Mutations in a minibinder against ScpB

The target is the bacterial SMC-Scp complex subunit ScpB: MSFTRNEFGVPQYPEHDARRLFVLLSAIDLLERPTLSAIADLTSHERNTIEPDLQKLQEQFGVVLHKTGTVYRIESWGDVLNKEGVRKYLKA

The starting binder has 87 residues: SSLREYKRKLGSVLRVFEEIFERNTPNSPEKAGELFEVIEGGLRRKATTPEYRREVRRFLESVLRLIERNPERYAELRARVEAALRQ

Predicted complex (target, then binder):
Amino acid sequence: MSFTRNEFGVPQYPEHDARRLFVLLSAIDLLERPTLSAIADLTSHERNTIEPDLQKLQEQFGVVLHKTGTVYRIESWGDVLNKEGVRKYLKA
Amino acid sequence: SSLREYKRKLGSVLRVFEEIFERNTPNSPEKAGELFEVIEGGLRRKATTPEYRREVRRFLESVLRLIERNPERYAELRARVEAALRQ
Repeated sequence: MSFTRNEFGVPQYPEHDARRLFVLLSAIDLLERPTLSAIADLTSHERNTIEPDLQKLQEQFGVVLHKTGTVYRIESWGDVLNKEGVRKYLKA
Repeated sequence: SSLREYKRKLGSVLRVFEEIFERNTPNSPEKAGELFEVIEGGLRRKATTPEYRREVRRFLESVLRLIERNPERYAELRARVEAALRQ
């Protein structure tokens, strides 16, 4: 079973698929300056879906995100997710 | 989807490489390598027409120019970018 990929090869999971959340978290971890625009450009997620999905990561997985100006960063991965496991969903 | 939009998105990703190279931390080579690993398959698939191939090649050459300012630190990435240019 395969999913479509955007022009950079990033898998395009359905709207309610938890793997969409992991794609976003991986993008924030990978980008040097993860702004909303940079995240959207890499992942092809709609800008208006990104912030709600980041909120779900914080509420449902214990991730702590911080936004300084326009740039996101991961303050804490929490107790559920690990970086290596999550990264694979950017490339799946 | 359009060439114009694709060029804009390539510029966005190039700026990410520029930021990584400017920070030049001990982890910068790994981070640049991981970013390239994510996108290289997509770049290859997109380079199927002369116009898209030209833009992909211009992008790869820009990344290579960044590498050449600190070639020892980024030797592994350089080899991958050069291989992509030969395709």

The site includes a target loop carrying E7 and F8, a stretch from D29 to R33, and helical surfaces around D41 and R87 to K91. From helix 1 of the binder, K9 pairs with target E7, R8 and S12 meet target D41, and R23 pairs with target E32. From helix 2, L35 and V38 cover target L30, while K31, E34 and E37 form salt bridges. Target F8 touches both helices.

All structures and outcomes here are computed predictions, and none comes from an experiment. Each design is compared with the parent sequence, the best one so far.

Design 1 changes E to A at position 19 and K to L at position 31. It is predicted to lose much of its affinity for the target. In the parent sequence, E19 lies against target E32 and R33, while K31 touches target L30 and forms a salt bridge with E32. Alanine has little reach and leucine has no charge, so either mutation could be costly. The variant has no reliable bound structure that might separate them.

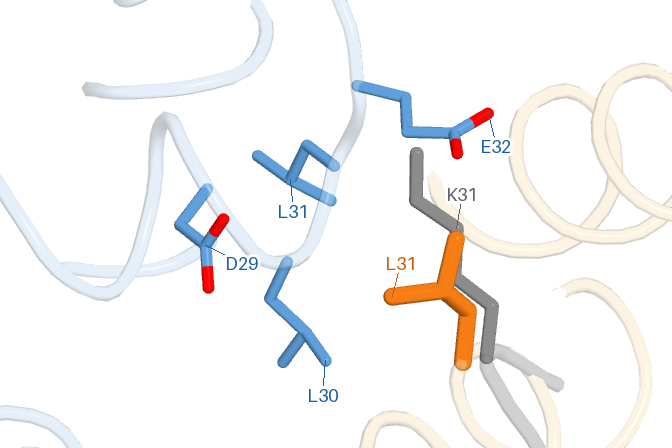
K to L at position 31 near target L30 and E32, with the old side chain gray, the new one orange and target residues blue. In every panel, a dashed line is a polar contact in that particular model; only those that persist from model to model count as bonds in the text.

Design 2 changes K to Y at position 9 and R to Y at position 23. Versus the parent sequence, it is predicted to be by far the weaker binder. Binder K9 and R23 form salt bridges with target E7 and E32, respectively, which neutral tyrosines cannot do. That is a plausible cause, though the variant's placement is uncertain and neither mutation is tested alone.

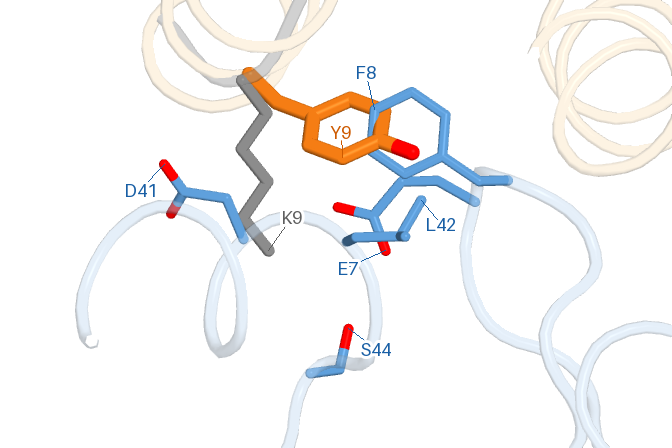
K to Y at position 9, laid onto the parent's pose, with target E7, F8 and D41.

Design 3 changes I to F at position 39. Next to the parent sequence, it is expected to bind worse. Binder I39 rests against target F8. A larger, rigid ring may fit poorly beside that aromatic side chain, although no dependable model of the complex shows this.

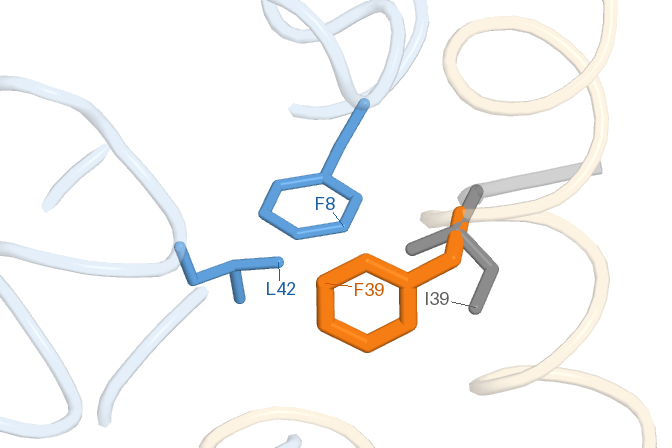
I to F at position 39, laid onto the parent's pose, with target F8 and L42.

Design 4 changes E to R at position 34. This binder is predicted to engage the target far more tightly than the parent sequence does. The glutamate forms a salt bridge with target R87. The arginine pairs with target D29 instead and lies along L30 and R87. The new pairing and packing appear to outweigh the cost of bringing two positive charges together. This design becomes the parent sequence.

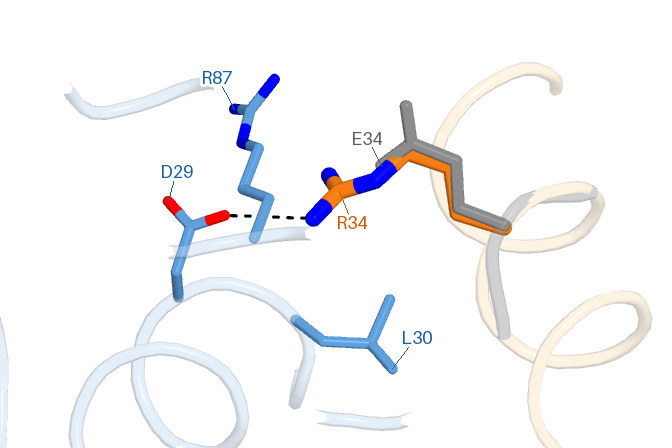
E to R at position 34, with target D29, L30 and R87.

Design 5 changes E to A at position 19 and R to F at position 34. Together they yield a much looser binder in the prediction, with no clear placement on the target. Phenylalanine cannot keep the salt bridge to target D29, and alanine offers less surface to target E32 and R33. Both designs containing A19 fare badly, but each carries a second mutation that could be responsible.

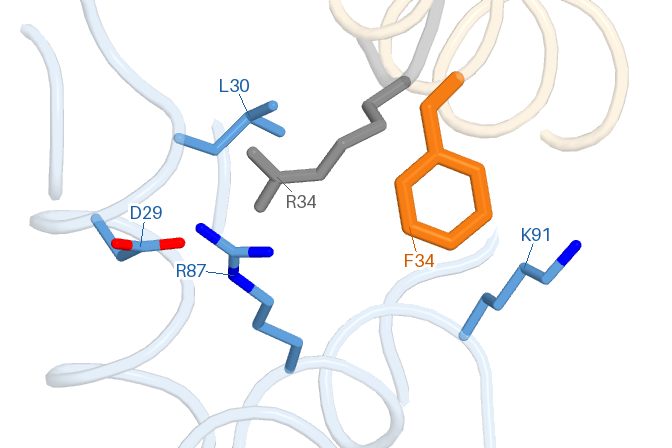
R to F at position 34, laid onto the parent's pose, with target D29, L30 and R87.

Design 6 changes K to I at position 9. The computed effect is a much looser hold on the target. Binder K9 lies against target E7 and F8 and forms a salt bridge with E7. Isoleucine is shorter, branched and uncharged. Its own contacts are unresolved, but the result suggests that hydrophobic surface alone is not enough here.

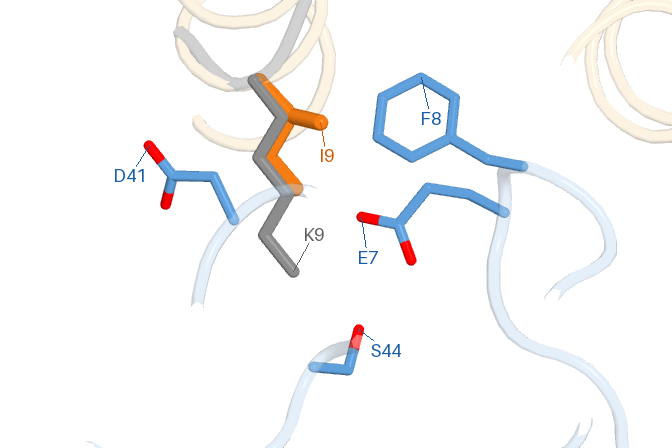
K to I at position 9, laid onto the parent's pose, with target E7, F8 and D41.

Design 7 changes G to M at position 42. The variant is expected to suffer a large loss of affinity. Binder G42 only grazes target E7, F8 and G9. Methionine could be a poor match for the charge and backbone groups of this loop, but without a trustworthy bound structure the cause stays open.

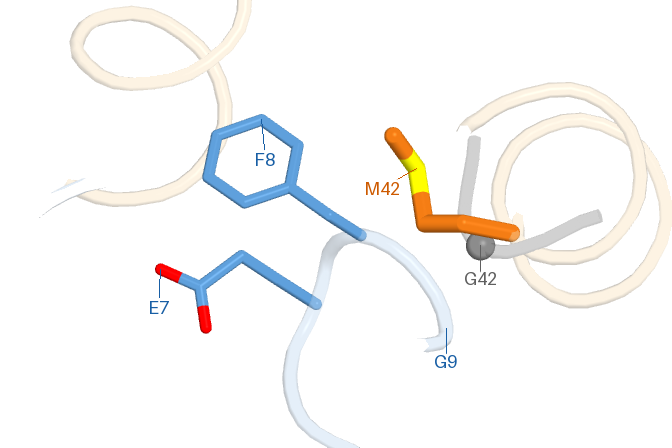
G to M at position 42, with target E7, F8 and G9.

Design 8 changes E to Q at position 37. Against the parent sequence, it is modelled as a much weaker binder. Binder E37 lies against target K91 and forms a salt bridge with it, whereas Q37 makes no lasting contact with the target. Since the two side chains are nearly the same size, the negative charge is probably what matters.

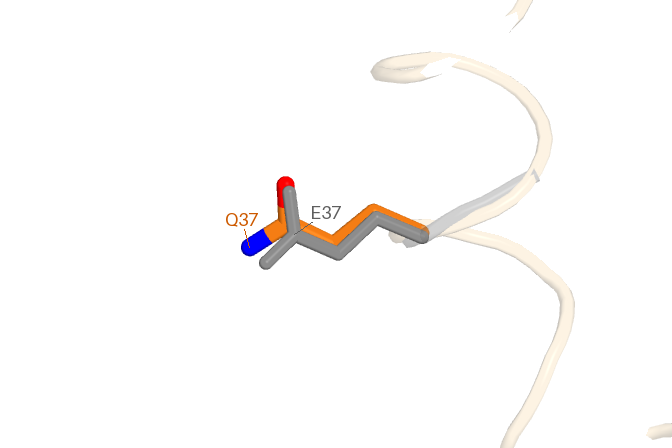
E to Q at position 37, with the parent laid onto the new pose and no target residue near enough to draw.

Design 9 changes E to Q at position 19 and I to L at position 39. It is predicted to bind about as well as the parent sequence. Binder Q19 still meets target E32 and R33, and L39 still meets target F8. Unless the two effects cancel, position 19 can do without its charge and position 39 accepts another branched aliphatic residue. Neither mutation is carried forward.

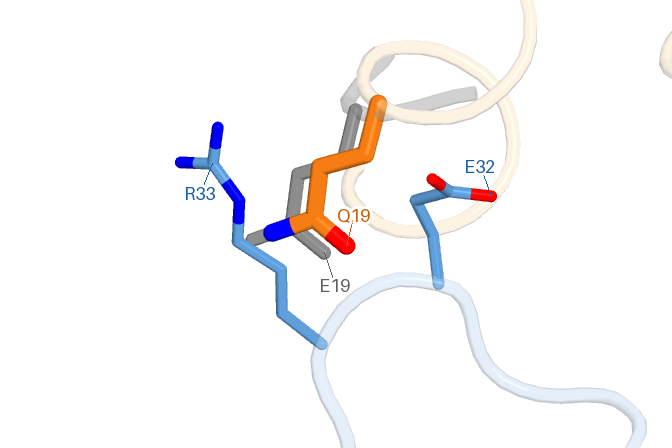
E to Q at position 19, with target E32 and R33.

Design 10 changes I to M at position 39. The resulting binder is computed to engage the target far less tightly than the parent sequence. Methionine touches target F8 as isoleucine does, so the contacts do not explain the drop. Taken with the phenylalanine and leucine variants, it suggests a preference for a compact, branched side chain.

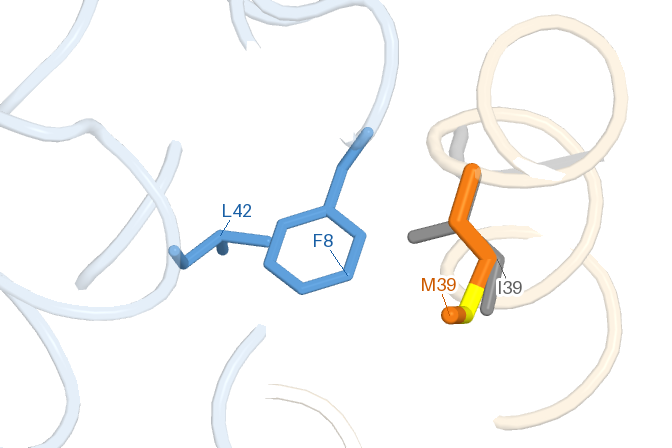
I to M at position 39, with target F8 and L42.

Design 11 changes K to H at position 9. This is predicted to yield a much looser binder, and no definite binding arrangement emerges. Histidine is shorter than lysine and mostly uncharged at neutral pH, so it is unlikely to keep the salt bridge to target E7. The isoleucine and tyrosine variants lack that charge too.

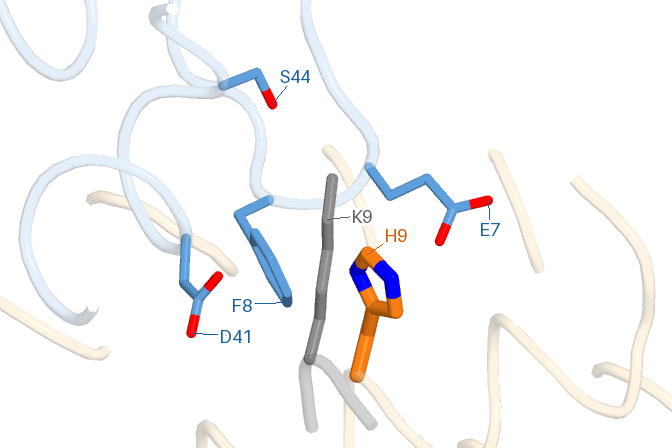
K to H at position 9, with target E7, F8 and D41.

Design 12 changes R to G at position 34. The binder's modelled hold becomes far looser, and its position on the target is uncertain. Glycine has no side chain to pair with target D29 or cover L30 and R87. Its flexibility may also destabilize helix 2 of the binder.

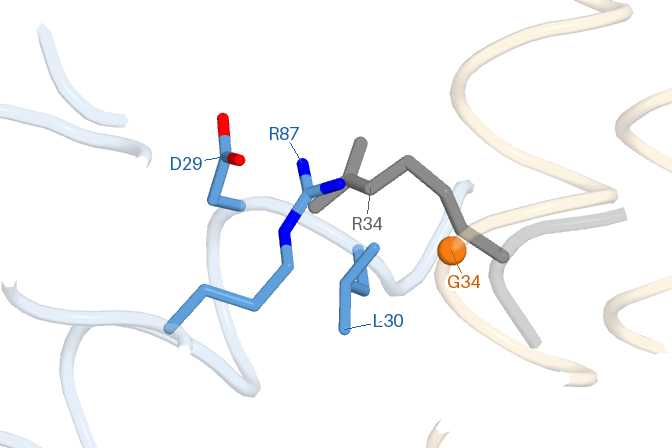
R to G at position 34, with target D29, L30 and R87.

Design 13 changes R to K at position 34. The variant is expected to keep roughly the affinity of the parent sequence. Lysine stays near target R87 but shows neither the arginine's packing nor its salt bridge to target D29. Those specific contacts therefore seem dispensable, and the benefit may come more generally from a long, positive side chain near an acidic part of the target. The parent sequence keeps R34.

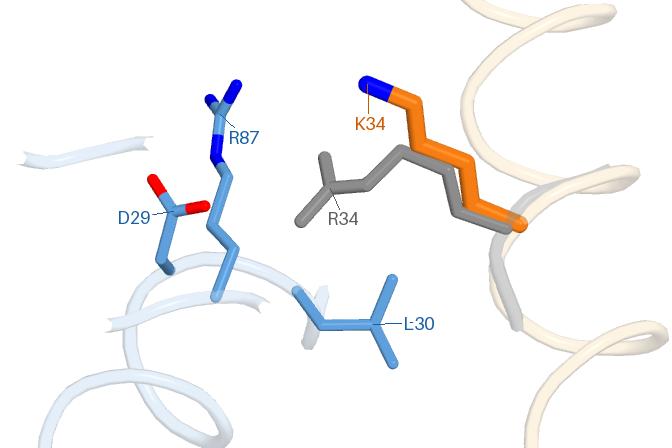
R to K at position 34, with target D29, L30 and R87.

Design 14 changes Y to F at position 6 and K to M at position 46. Versus the parent sequence, it is predicted to be the stronger binder. Both positions touch target E7 before and after. Elsewhere, binder L43 gains contact with target F8 and binder R45 hydrogen bonds to the backbone of target N6, while binder K9 loses its packing against E7. The less polar side chains may let the loop settle differently, but neither can be credited alone. Both enter the parent sequence.

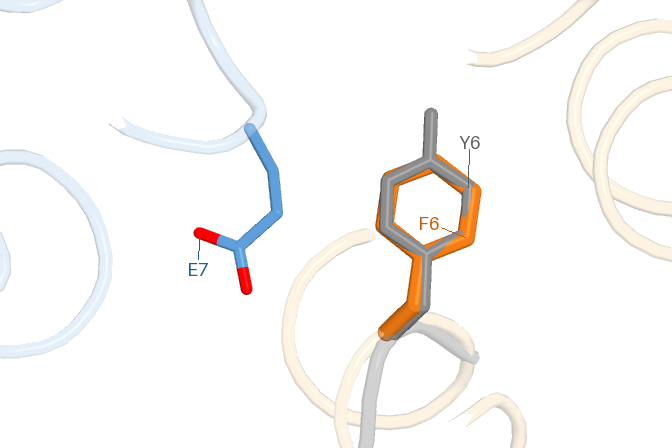
Y to F at position 6, with target E7.

Design 15 changes R to D at position 34. Next to the parent sequence, it is computed to bind worse. Aspartate forms a salt bridge with target R87, as the starting glutamate does, and gives up the contacts with target D29 and L30. Both acids rank below arginine, possibly because repulsion from D29 offsets their attraction to R87.

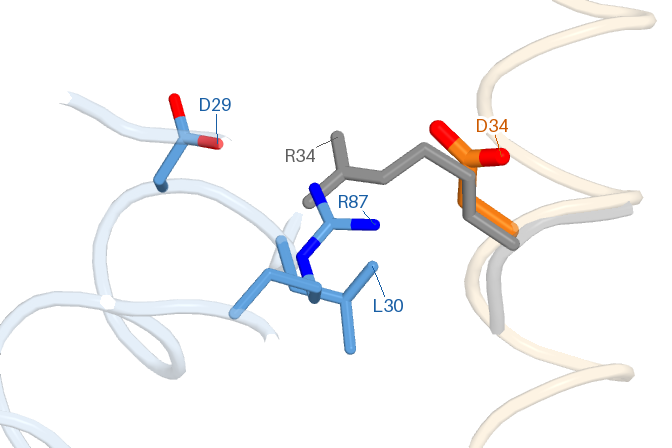
R to D at position 34, with target D29, L30 and R87.

Design 16 changes K to E at position 31. This binder is expected to engage the target much less tightly than the parent sequence. Binder K31 pairs with target E32. The variant sits differently on the target, with E31 pairing with target R19 instead. Repulsion from E32 probably disfavors the original arrangement.

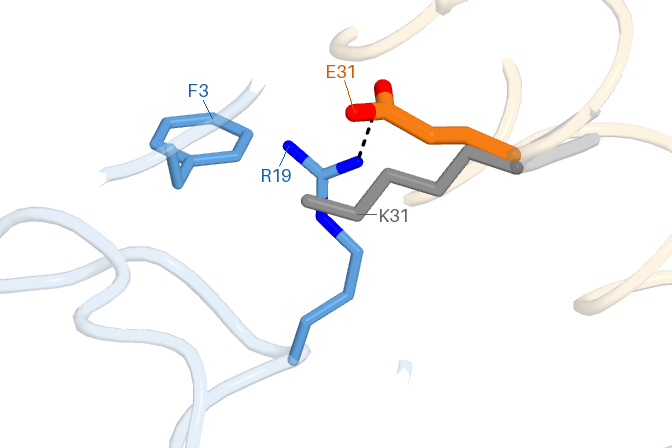
K to E at position 31, with the parent laid onto the new pose beside target F3 and R19.

Design 17 changes V to Q at position 16. The mutation yields a tighter binder in the prediction. Valine touches only target L31. Glutamine keeps that contact, reaches target R33 and hydrogen bonds to the backbone of E32 and R33, while binder K9 gains contact with target D41. The amide likely helps by satisfying loop backbone groups that valine cannot. Q16 joins the parent sequence.

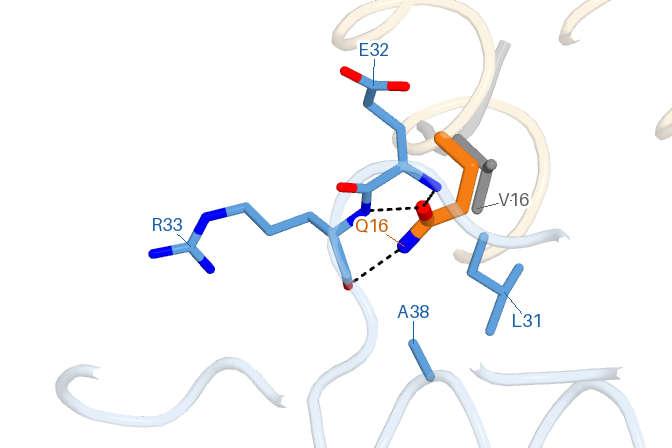
V to Q at position 16, with target L31, E32 and R33.

Design 18 changes F to Y at position 6 and G to R at position 42. The predicted hold is about the same as that of the parent sequence. Position 6 still touches target E7, and R42 lies against target E7, F8 and G9, which glycine hardly reaches. However, binder L43 loses target F8 and binder R45 loses its hydrogen bond to target N6, so gains and losses may balance. Position 42 can evidently hold a large residue in this setting, so size alone is unlikely to explain the methionine result. Neither mutation is kept.

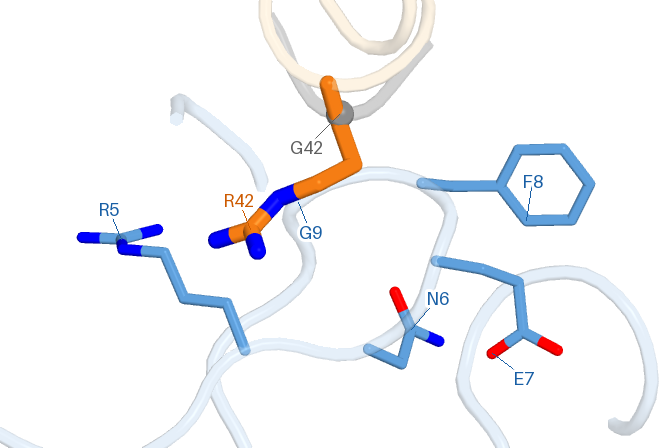
G to R at position 42, with the target loop from R5 to G9.

Design 19 changes K to R at position 9 and Q to V at position 16. The variant is predicted to lose affinity. Binder R9 keeps the lysine's contacts with target E7, F8 and D41, and adds hydrogen bonds to target S44 and the D41 backbone. Binder V16 retains only target L31. Losing the glutamine's hydrogen bonds is the likelier cause, given design 17, though the arginine is not tested alone against its parent.

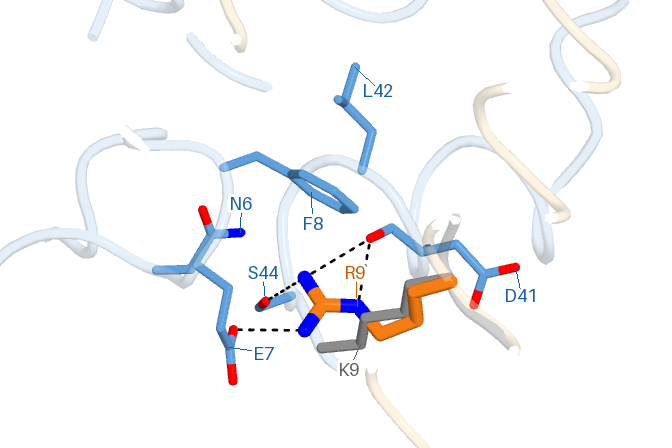
K to R at position 9, with target E7, F8, D41 and S44.

The best overall is design 17, which carries F6, Q16, R34 and M46 and is predicted to bind far better than the starting binder. Its sequence is: SSLREFKRKLGSVLRQFEEIFERNTPNSPEKAGRLFEVIEGGLRRMATTPEYRREVRRFLESVLRLIERNPERYAELRARVEAALRQ

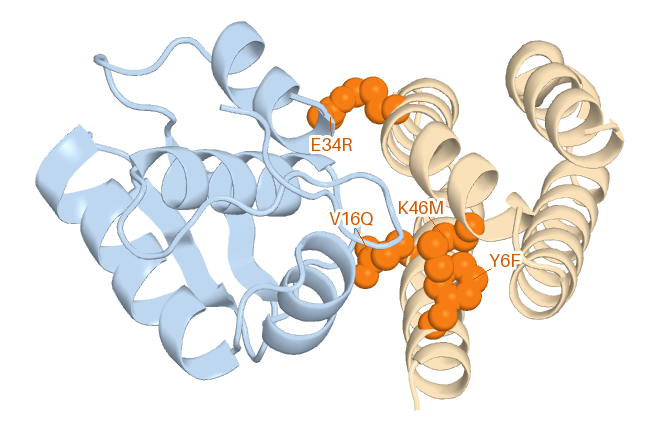
The whole final complex, with the target pale blue, the binder pale orange and side chains that differ from the start as orange spheres.

The predictions favor a binder that matches the charges around this site: lysine at position 9 for target E7, lysine at 31 for target E32, and glutamate at 37 for target K91. Position 34 does best with arginine or lysine, despite the nearby target R87. Glutamine at 16 suits the backbone of target E32 and R33. Beside target F8, position 39 favors isoleucine and appears to tolerate leucine, and F6 with M46 is favored as a pair beside target E7. Binder R8, S12, V13, I20, L35 and V38 also line the interface, but no alternatives to them are tested.

The predictions argue against neutral residues at 9, glutamine at 37, an acid at 31 or 34, glycine at 34, phenylalanine or methionine at 39, and methionine at 42. They also favor judging a charge by all its neighbors, since a side chain can form a salt bridge with this target and still be the poorer choice.